Edits to an antibody Fv against a probable Fe(2+)-trafficking protein

The target is a probable Fe(2+)-trafficking protein from Betaproteobacteria: MGKMINCIKLGVESEGLDFPPVPGELGQKILDNVSKEAWQAWLKQQTMIINENRLNLSEEAARKYLRQQMEYYFFAGK

The starting Fv, its heavy (HC) and light (LC) chains each numbered sequentially: VH: DVKLQESGGGLVQPGGSLKLSCAASGFTFSSFAMSWVRQTPEKRLEWVAYISDDGSNTYYPDTVKGRFTISRDNAKNTLYLQMNSLKEDTAMYYCARDIGVDGLPSFMDVWGAGTTVTVSS VL: DIQMTQSPSSLSASLGGKVTITCKASQDITLQLAWYQHKPGKGPRLLIHYASILQPGIPSRFSGSGSGRDYSFSISNLEPEDIATYYCLQTYSGTTFGGGTKLEIK

Predicted structure:
């Protein structure tokens, strides 16, 4: 049920998310610029990163690292 | 020594209200989202509320939406659940630390021992 | 809503043995599944997240596997402390617990 948005990752107009997926300005930026399809692709990538690096998400450093990887994935060079 | 301790449970009449508290210690409370999860008398676990680390995002399932309000005071390391218009809400209520990274309810790695709420005529 | 069907609802096993519990999701949940242990008088304890990643401090006799819709959790070399109820949890879309599996030692 998300609005149609111009997805920065896919480069086409596509259905956006229903809610900001993270708090604050970053969440709004994602809601405005990242489609549902692109977000689902990121979730698959995030799972791979967690498994390959055996990240312990109880550790703040691991959560910070994943947030940085998400920002790079969507917004690097853009 | 990550620890969560719930309090405020008790016996209430249908239609009544109750506010639960959860005291956190042993970790940087303001760096984690938090949830409330309840266990029904039938031993089912049900998520009932989520709040982001800075308090800006809250989520509820339809069964409690409009009746329950989750809040937090990061200066006091305390999580709250205001429960109004109580009805089929008898359960053991747990507070839990959420380790997700996407601002939505996720895996909860630390739980309290719970506080009992009984709604009875 | 994603439904989680957890099986069996109860089981009885011998010390030193192995048990396996399964959860089936109503749709692909891409490894976003956790396993919890719950004992009376205590809060649930997270054992495994992302289907197979053990939490720090959890013995290696606990294991998880699976993909897509189908996930398994096993305990080998059963010990008396493993008497508990076990739940799966999906967090791919919303949060849904399985119905639980009560483990007893015979």
């Amino acid at each position: 049920m998300g609005k149609m948005i111009n997805c920065i990752k896919l480069g086409v107009e596509s259905e956006g998310l229903d809610f900001p997926p993270v708090p604050g300005e970053l969440g709004q930026k994602i809601l405005d610029n990242v489609s549902k399809e692109a977000w689902q692709a990121w979730l698959k990538q995030q799972t791979m990163i967690i498994n390959e690096n055996r990240l312990n998400l109880s550790e703040e450093a691991a959560r910070k690292y994943l947030r940085q990887q998400m920002e790079y994935y969507f917004f690097a060079g853009k | 020594d990550v620890k969560l301790q719930e309090s405020g449970g008790g016996l209430v009449q249908p239609g009544g209200s109750l506010k639960l508290s959860c005291a956190a210690s042993g970790f940087t409370f303001s760096s984690f989202a938090m949830s409330w999860v309840r266990q029904t008398p039938e031993k089912r676990l049900e998520w009932v509320a989520y709040i982001s680390d800075d308090g800006s995002n809250t989520y509820y399932p339809d069964t409690v939406k409009g009746r329950f309000t989750i809040s937090r005071d990061n200066a006091k390391n305390t999580l709250y659940l205001q429960m109004n218009s109580l009805k089929e809400d008898t359960a053991m209520y747990y507070c839990a630390r959420d380790i997700g990274v996407d601002g939505l309810p996720s895996f909860m790695d630390v739980w309290g021992a719970g506080t009992t709420v009984t709604v009875s005529s | 809503d994603i439904q989680m069907t957890q099986s069996p609802s109860s089981l009885s096993a011998s010390l030193g043995g192995k048990v396996t519990i399964t959860c089936k999701a109503s749709q692909d949940i891409t490894l976003q599944l956790a396993w919890y242990q719950h004992k009376p008088g205590k809060g649930p304890r997270l054992l495994i997240h992302y289907a197979s990643i053990l939490q720090p401090g959890i013995p290696s006799r606990f294991s998880g596997s699976g993909s897509g819709r189908d996930y398994s959790f096993s305990i080998s070399n059963l010990e008396p402390e493993d008497i508990a109820t076990y739940y799966c949890l999906q967090t791919y879309s919303g949060t849904t617990f399985g119905g639980g599996t009560k483990l007893e030692i015979k």

All structures and binding effects described here were computed, not measured.

Mutant 1. HC Ile99Val made no real difference to predicted binding. In CDR-H3, isoleucine had rested against target Leu57, whereas valine, one carbon shorter, only grazed Leu57 and Arg63. A smaller branched hydrophobic residue apparently sufficed, but the starting design remained the running best.

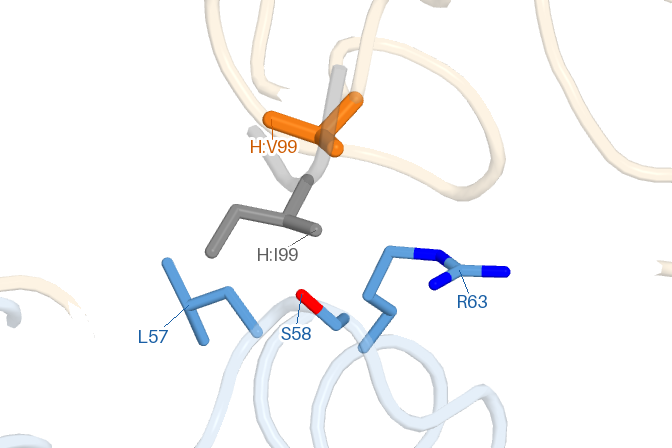
HC Ile99Val beside target Leu57, Ser58 and Arg63, with the old side chain gray, the new one orange and target residues blue. Dashes in these pictures mark polar contacts in a single prediction; the discussion ignores those that don't recur across predictions.

Mutant 2. HC Ile99Ser left the Fv a weaker predicted binder. Where isoleucine had met target Leu57, serine offered only a small polar group, and the complex could not be modeled reliably. Taken with the valine result, this suggested that the position needed some hydrophobic bulk. Isoleucine stayed.

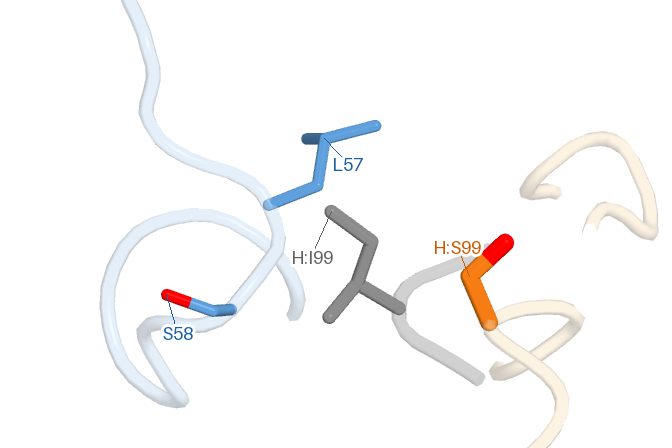
HC Ile99Ser with target Leu57 and Ser58.

Mutant 3. For HC Val101Thr + HC Asp102Thr, predicted affinity was far higher than for the running best. At CDR-H3 position 101, threonine kept valine's contacts with target Arg63 and Leu66 and its backbone hydrogen bond to Arg67. HC Asp102 had only brushed target Pro21, Val22 and Trp39; threonine settled against Val22 and added a backbone hydrogen bond to Arg67.

The pose also shifted. HC Leu104 reached target Val22 and Pro23 and LC Thr30 reached Lys36, while LC Leu31 lost Thr47 and LC Tyr50 lost Ile50. Removing a charge beside a hydrophobic loop may have helped, though neither edit was tested alone. Both were carried forward.

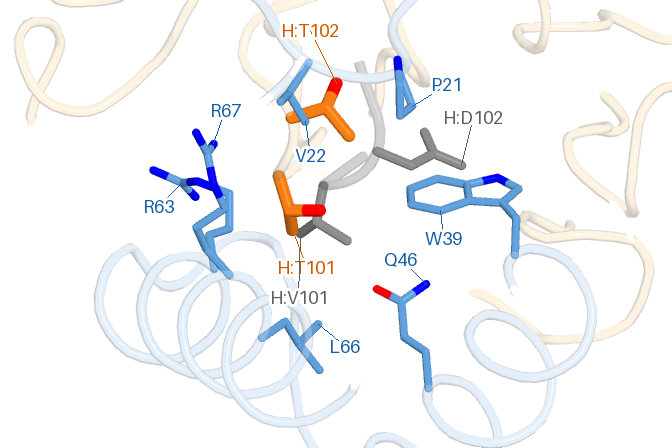
HC Val101Thr + HC Asp102Thr among target Pro21, Val22, Trp39, Gln46, Arg63, Leu66 and Arg67.

Mutant 4. Here HC Phe32Gly + LC Thr30Ser sharply lowered predicted binding. The CDR-H1 phenylalanine had lain against target Ser58 and Arg63, and the CDR-L1 threonine against Lys36, Trp39 and Gln40. No dependable pose emerged. Both edits removed contact surface, a whole ring and a methyl group respectively, so either could have contributed. Neither was kept.

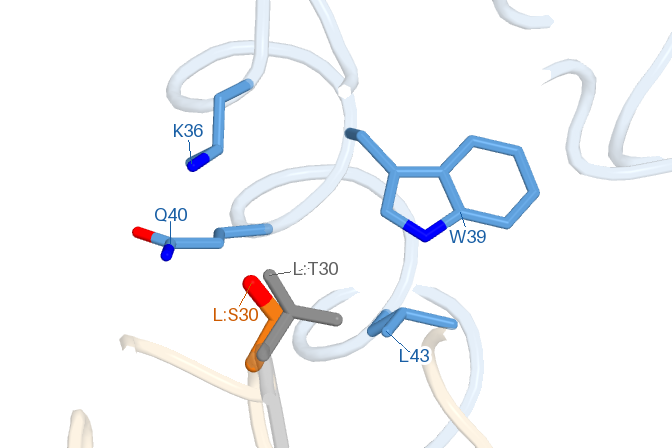
LC Thr30Ser laid onto the earlier design's pose, with target Lys36, Trp39, Gln40 and Leu43.

Mutant 5. The modeled complex suggested that LC Leu33Phe greatly tightened binding. Neither side chain at this CDR-L1 position held a steady contact with the target, but the neighbors moved. LC Thr30 traded target Lys36 and Trp39 for Leu43 and Lys44, LC Leu31 regained Thr47, and LC Gln32 lost a hydrogen bond to Trp39. The larger ring probably acted indirectly, reseating the loop along the target helix. This became the running best.

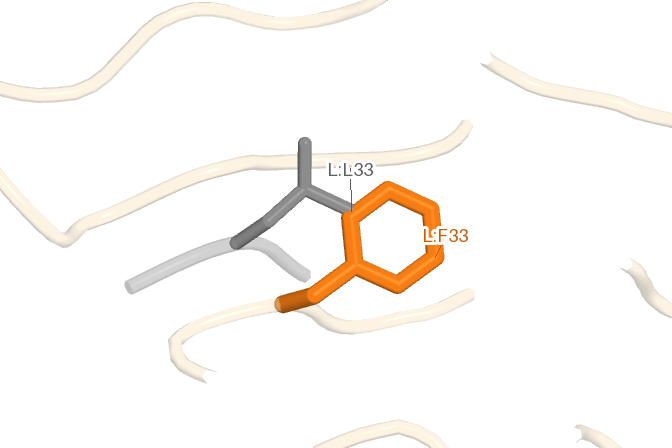
LC Leu33Phe, with no target residue close enough to be drawn.

Mutant 6. The Fv carrying LC Thr30Ile roughly matched the running best in predicted binding. Isoleucine touched the same target residues as threonine, Gln40, Leu43 and Lys44, although LC Ser93 lost contact with Phe19. The branched shape the two share seemed to matter more than the hydroxyl. Threonine was retained.

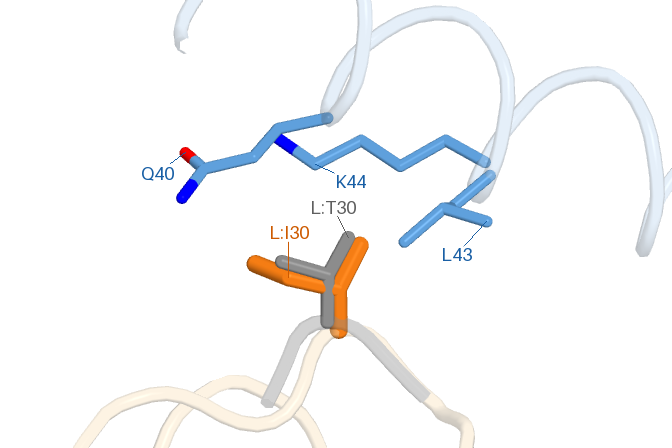
LC Thr30Ile against target Gln40, Leu43 and Lys44.

Mutant 7. HC Tyr59Lys + LC Tyr50Trp made predicted binding much weaker. HC Tyr59, in CDR-H2, had only skimmed target Pro23, while LC Tyr50, in CDR-L2, had sat against Ile50 and Leu57. The mutant had no trustworthy pose. Tryptophan may have fitted that hydrophobic patch poorly, but the new lysine could not be ruled out as the cause. Both tyrosines stayed.

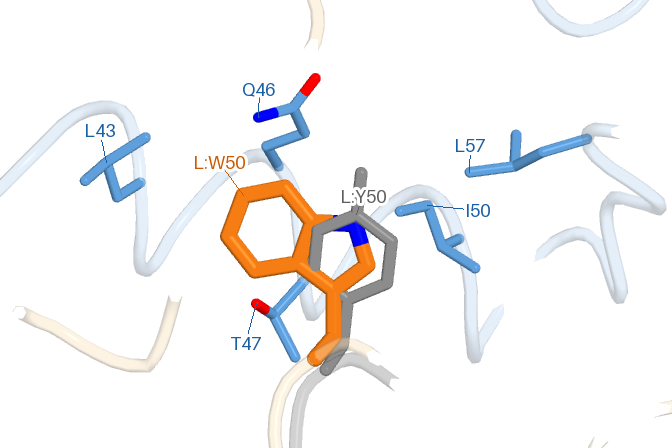
LC Tyr50Trp near target Leu43, Gln46, Thr47, Ile50 and Leu57.

Mutant 8. HC Asn57Gln + LC Tyr92Ala left the Fv a weaker binder in the prediction. The longer glutamine in CDR-H2 firmed up a marginal contact with target Pro23. In CDR-L3, however, alanine kept neither tyrosine's packing with target Phe19 and Leu43 nor its hydrogen bond to Gln40. LC Ile53 replaced LC Leu31 at target Thr47, and LC Tyr50 lost Leu57. The missing tyrosine was the likelier cause, and the pair was dropped.

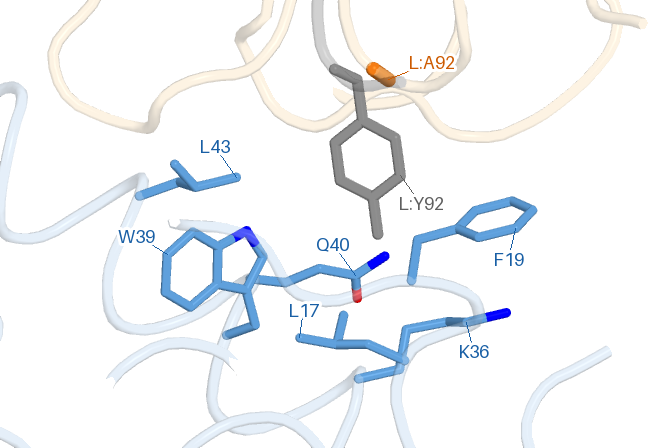
LC Tyr92Ala with target Leu17, Phe19, Lys36, Trp39, Gln40 and Leu43.

Mutant 9. With HC Phe32Ser + HC Thr102Asp, predicted affinity was far below that of the running best. Serine lost the ring's contact with target Ser58 and hardly reached Arg63. Aspartate still touched Val22, as threonine had, but put a charge back beside it. LC Thr30 came away from target Leu43 and Lys44, and LC Leu31 moved from Thr47 to Leu43. New contacts, including a hydrogen bond from HC Ser31 to target Glu60, evidently did not compensate. Neither edit was kept.

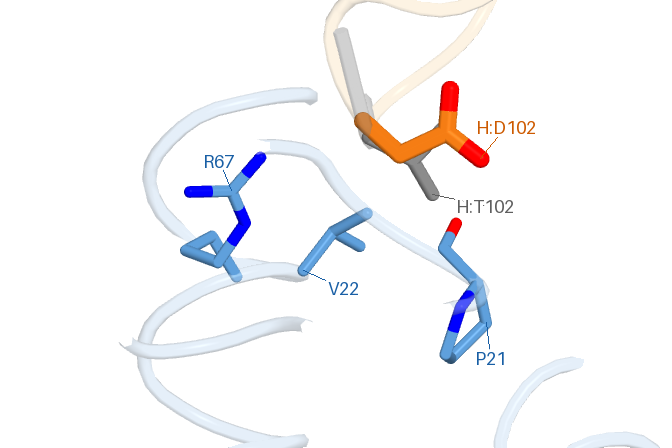
HC Thr102Asp beside target Pro21, Val22 and Arg67.

Mutant 10. Here HC Asp109Gly alone lowered predicted binding steeply. This CDR-H3 aspartate had hydrogen-bonded to target Ser58 in the starting design but by now made only a faint contact. With glycine, the Fv could not be placed with confidence. So slight a contact did not explain the loss; glycine may have loosened the base of the loop. It was not adopted.

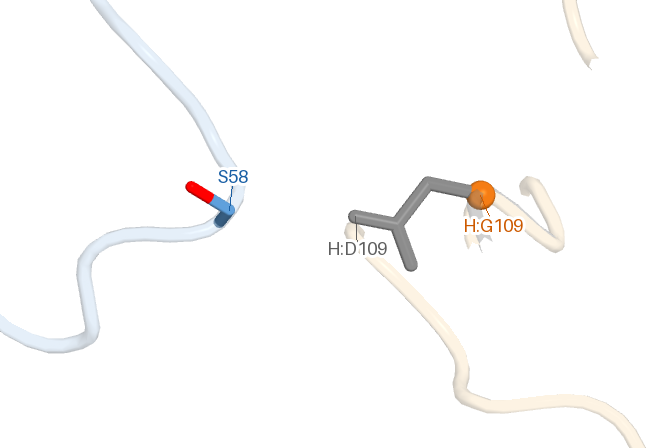
HC Asp109Gly laid onto the earlier design's pose, with target Ser58.

Mutant 11. Modeling suggested that HC Asp109Asn + LC His49Asn tightened binding relative to the running best. HC Asn109 turned aspartate's faint contact with target Ser58 into a hydrogen bond, and HC Arg97 formed another to the same serine. In the framework, LC Asn49 gave up histidine's glancing contact with target Leu57. A neutral amide at HC 109 may have freed HC Arg97 to engage the target, although the two edits were not separated. Both were carried forward.

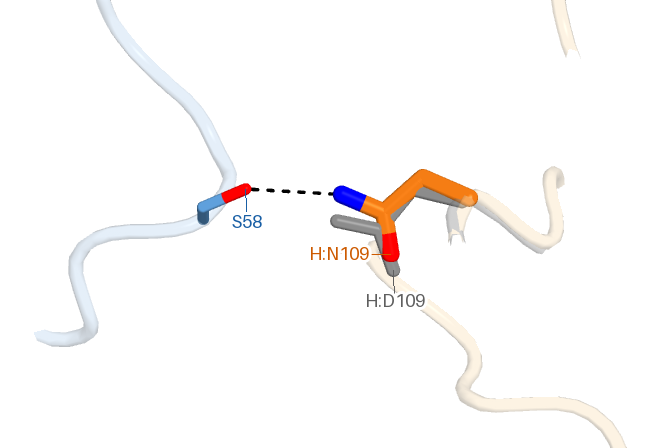
HC Asp109Asn beside target Ser58.

Mutant 12. The Fv carrying HC Tyr59Trp performed about as well as the running best in predicted binding. Tryptophan, like tyrosine, only skimmed target Pro23, and HC Leu104 lost its contact with Val22. A larger ring at the rim of the interface seemed to add nothing useful, so tyrosine stayed.

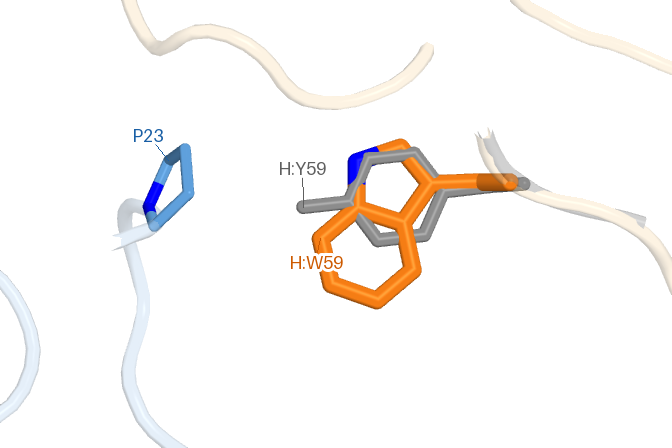
HC Tyr59Trp near target Pro23.

Mutant 13. HC Thr101Ile + LC Tyr92Pro made binding far weaker in the prediction. Isoleucine preserved threonine's contacts with target Arg63, Leu66 and Arg67 and added packing against Arg67. Proline lost tyrosine's hold on target Phe19, Leu43 and Gln40. Elsewhere, HC Asp53 came close to the like-charged target Glu60, LC Thr30 slid from Gln40 toward Leu17 and Trp39, and HC Asn57 and HC Leu104 lost Pro23 and Pro21, respectively. Proline was the stronger suspect, but both edits were discarded.

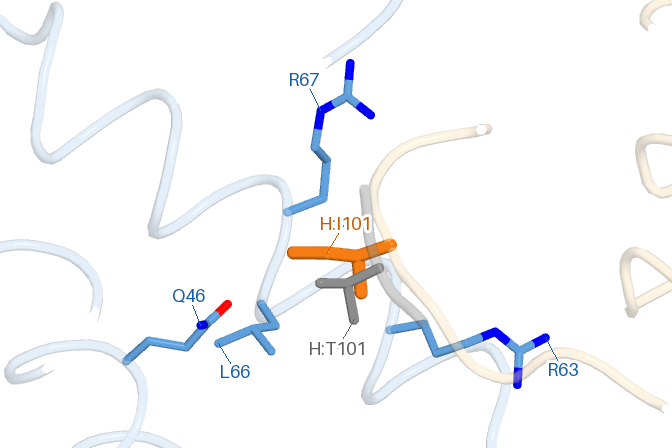
HC Thr101Ile among target Gln46, Arg63, Leu66 and Arg67.

Mutant 14. HC Phe32Asp + HC Ile99Lys left the Fv a much poorer predicted binder, with no reliable pose. Phenylalanine had covered target Ser58 and Arg63, and isoleucine had met Leu57. Both edits put charges where nonpolar side chains had fitted, and burying a charge is costly without a well-placed partner. The running best was unchanged.

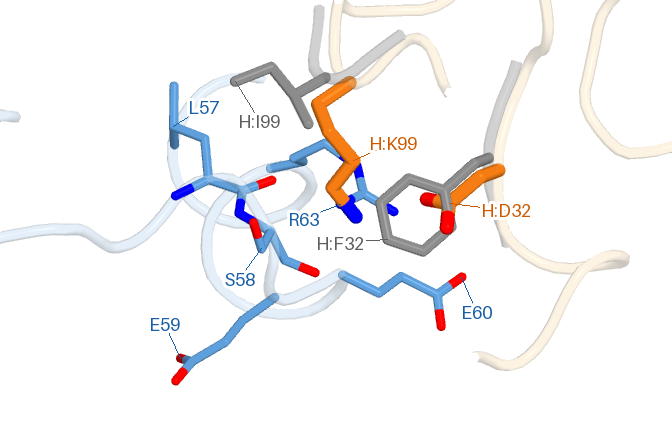
HC Phe32Asp + HC Ile99Lys laid onto the earlier design's pose, with target Leu57, Ser58, Glu59, Glu60 and Arg63.

Mutant 15. For HC Gly100Ile + LC Ile53Val, computed affinity was far lower, and the pose was uncertain. The CDR-H3 glycine had lain just within reach of target Arg63, while the CDR-L2 isoleucine had rested on Ile50 and Asn51. A branched residue may have crowded or stiffened CDR-H3, and valine may have fallen short of the target helix. Neither edit was kept.

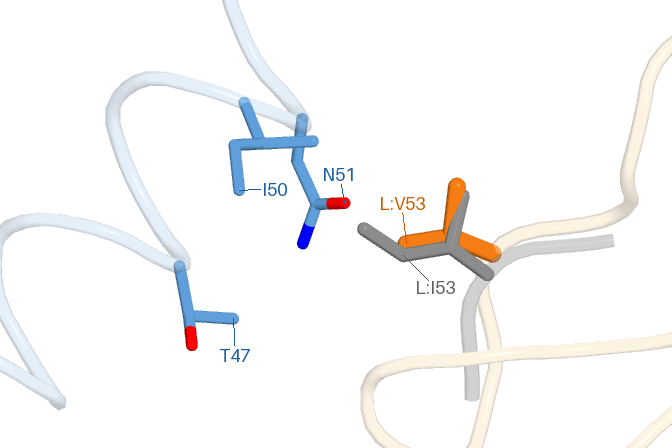
LC Ile53Val with target Thr47, Ile50 and Asn51.

Mutant 16. Here LC Asp28Tyr + LC Tyr92Thr greatly lowered predicted binding. The new CDR-L1 tyrosine hydrogen-bonded to target Gln40, which aspartate had only grazed. LC Thr92, however, lost the old tyrosine's contacts with Gln40 and Leu43 and scarcely reached Phe19. LC Thr30 lost target Gln40 and Lys44, and HC Asn57 lost Pro23, despite some new contacts along the target helix. A bond to Gln40 from elsewhere apparently could not replace the ring at LC 92, and the pair was dropped.

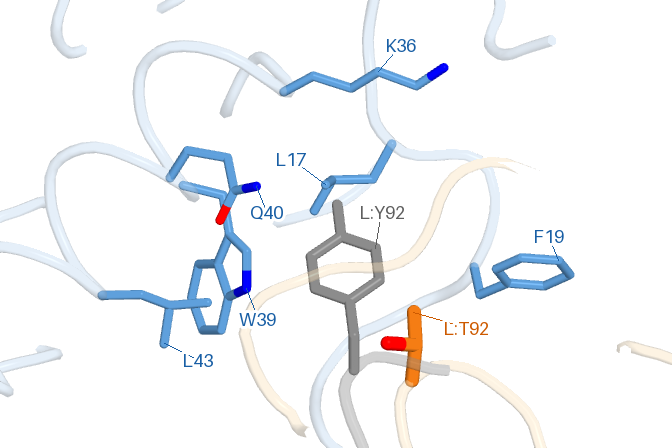
LC Tyr92Thr with target Leu17, Phe19, Lys36, Trp39, Gln40 and Leu43.

Mutant 17. The prediction suggested that HC Ile99Met + HC Gly100Leu loosened binding substantially, and it offered no convincing pose. Isoleucine had contacted target Leu57, and glycine had lain close to Arg63. Methionine is hydrophobic but lacks the branching of isoleucine and valine, while leucine again added bulk in place of glycine. Either could have disturbed the loop, and neither was retained.

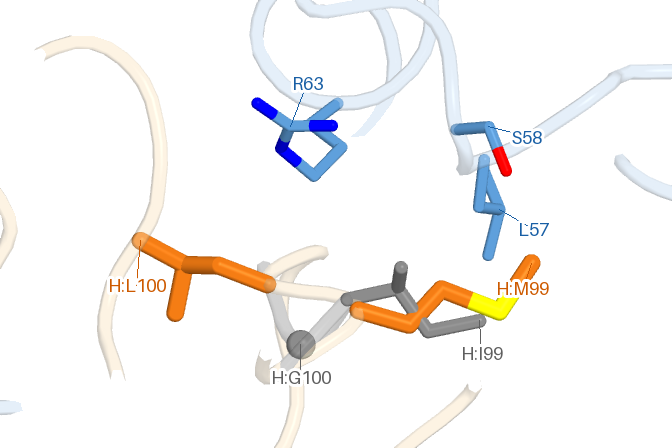
HC Ile99Met + HC Gly100Leu laid onto the earlier design's pose, with target Leu57, Ser58 and Arg63.

Mutant 18. The Fv carrying HC Asn109Ile + LC Tyr50Asn fell far short of the running best in predicted binding and could not be positioned reliably. Isoleucine had no side-chain group to continue the hydrogen bond to target Ser58, and the small, polar asparagine was a poor substitute for the ring against Ile50 and Leu57. Both changes plausibly hurt, and neither was kept.

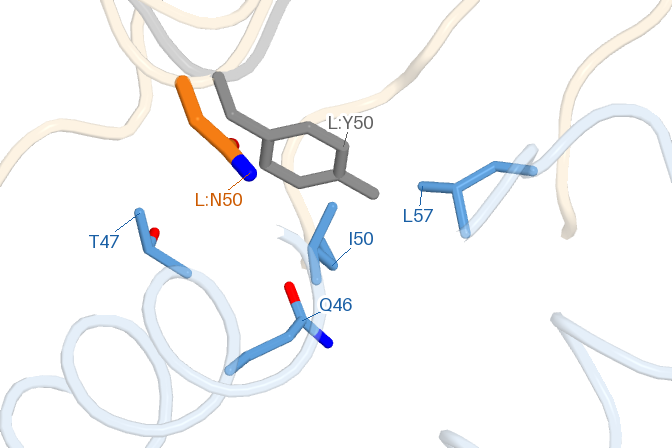
LC Tyr50Asn near target Gln46, Thr47, Ile50 and Leu57.

The overall best was mutant 11, carrying HC Val101Thr + HC Asp102Thr + HC Asp109Asn + LC Leu33Phe + LC His49Asn. It was predicted to bind far better than the starting Fv, with a confidently modeled interface.

Its sequence was: VH: DVKLQESGGGLVQPGGSLKLSCAASGFTFSSFAMSWVRQTPEKRLEWVAYISDDGSNTYYPDTVKGRFTISRDNAKNTLYLQMNSLKEDTAMYYCARDIGTTGLPSFMNVWGAGTTVTVSS VL: DIQMTQSPSSLSASLGGKVTITCKASQDITLQFAWYQHKPGKGPRLLINYASILQPGIPSRFSGSGSGRDYSFSISNLEPEDIATYYCLQTYSGTTFGGGTKLEIK

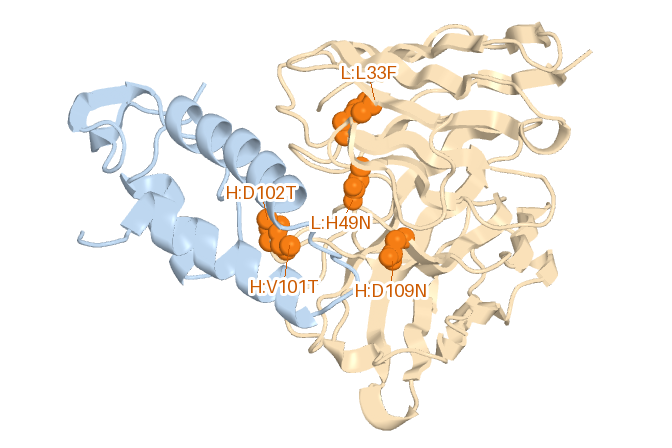
The whole final complex, with the target pale blue, the binder pale orange and side chains that differ from the start as orange spheres.

On the heavy chain, the predictions favored a branched hydrophobic residue at HC 99 against target Leu57, and phenylalanine at HC 32 against Ser58 and Arg63. They favored threonines at HC 101, facing target Arg63, Leu66 and Arg67, and at HC 102, which joined HC Leu104 on the loop from Pro21 to Pro23. Target Ser58 suited hydrogen-bonding partners, supplied by HC Asn109 and HC Arg97.

On the light chain, they favored tyrosine at LC 92 for target Phe19, Leu43 and Gln40, tyrosine at LC 50 for Ile50 and Leu57, and isoleucine at LC 53 for Ile50 and Asn51. Threonine or isoleucine served at LC 30, with LC Phe33 apparently positioning that loop from behind.

The clearest changes to avoid were serine at HC 99 and glycine at HC 109. The predictions also disfavored replacing HC Phe32, LC Tyr50 or LC Tyr92, adding bulk at HC Gly100, and placing charges at HC 99 or HC 102, though that evidence came only from paired edits.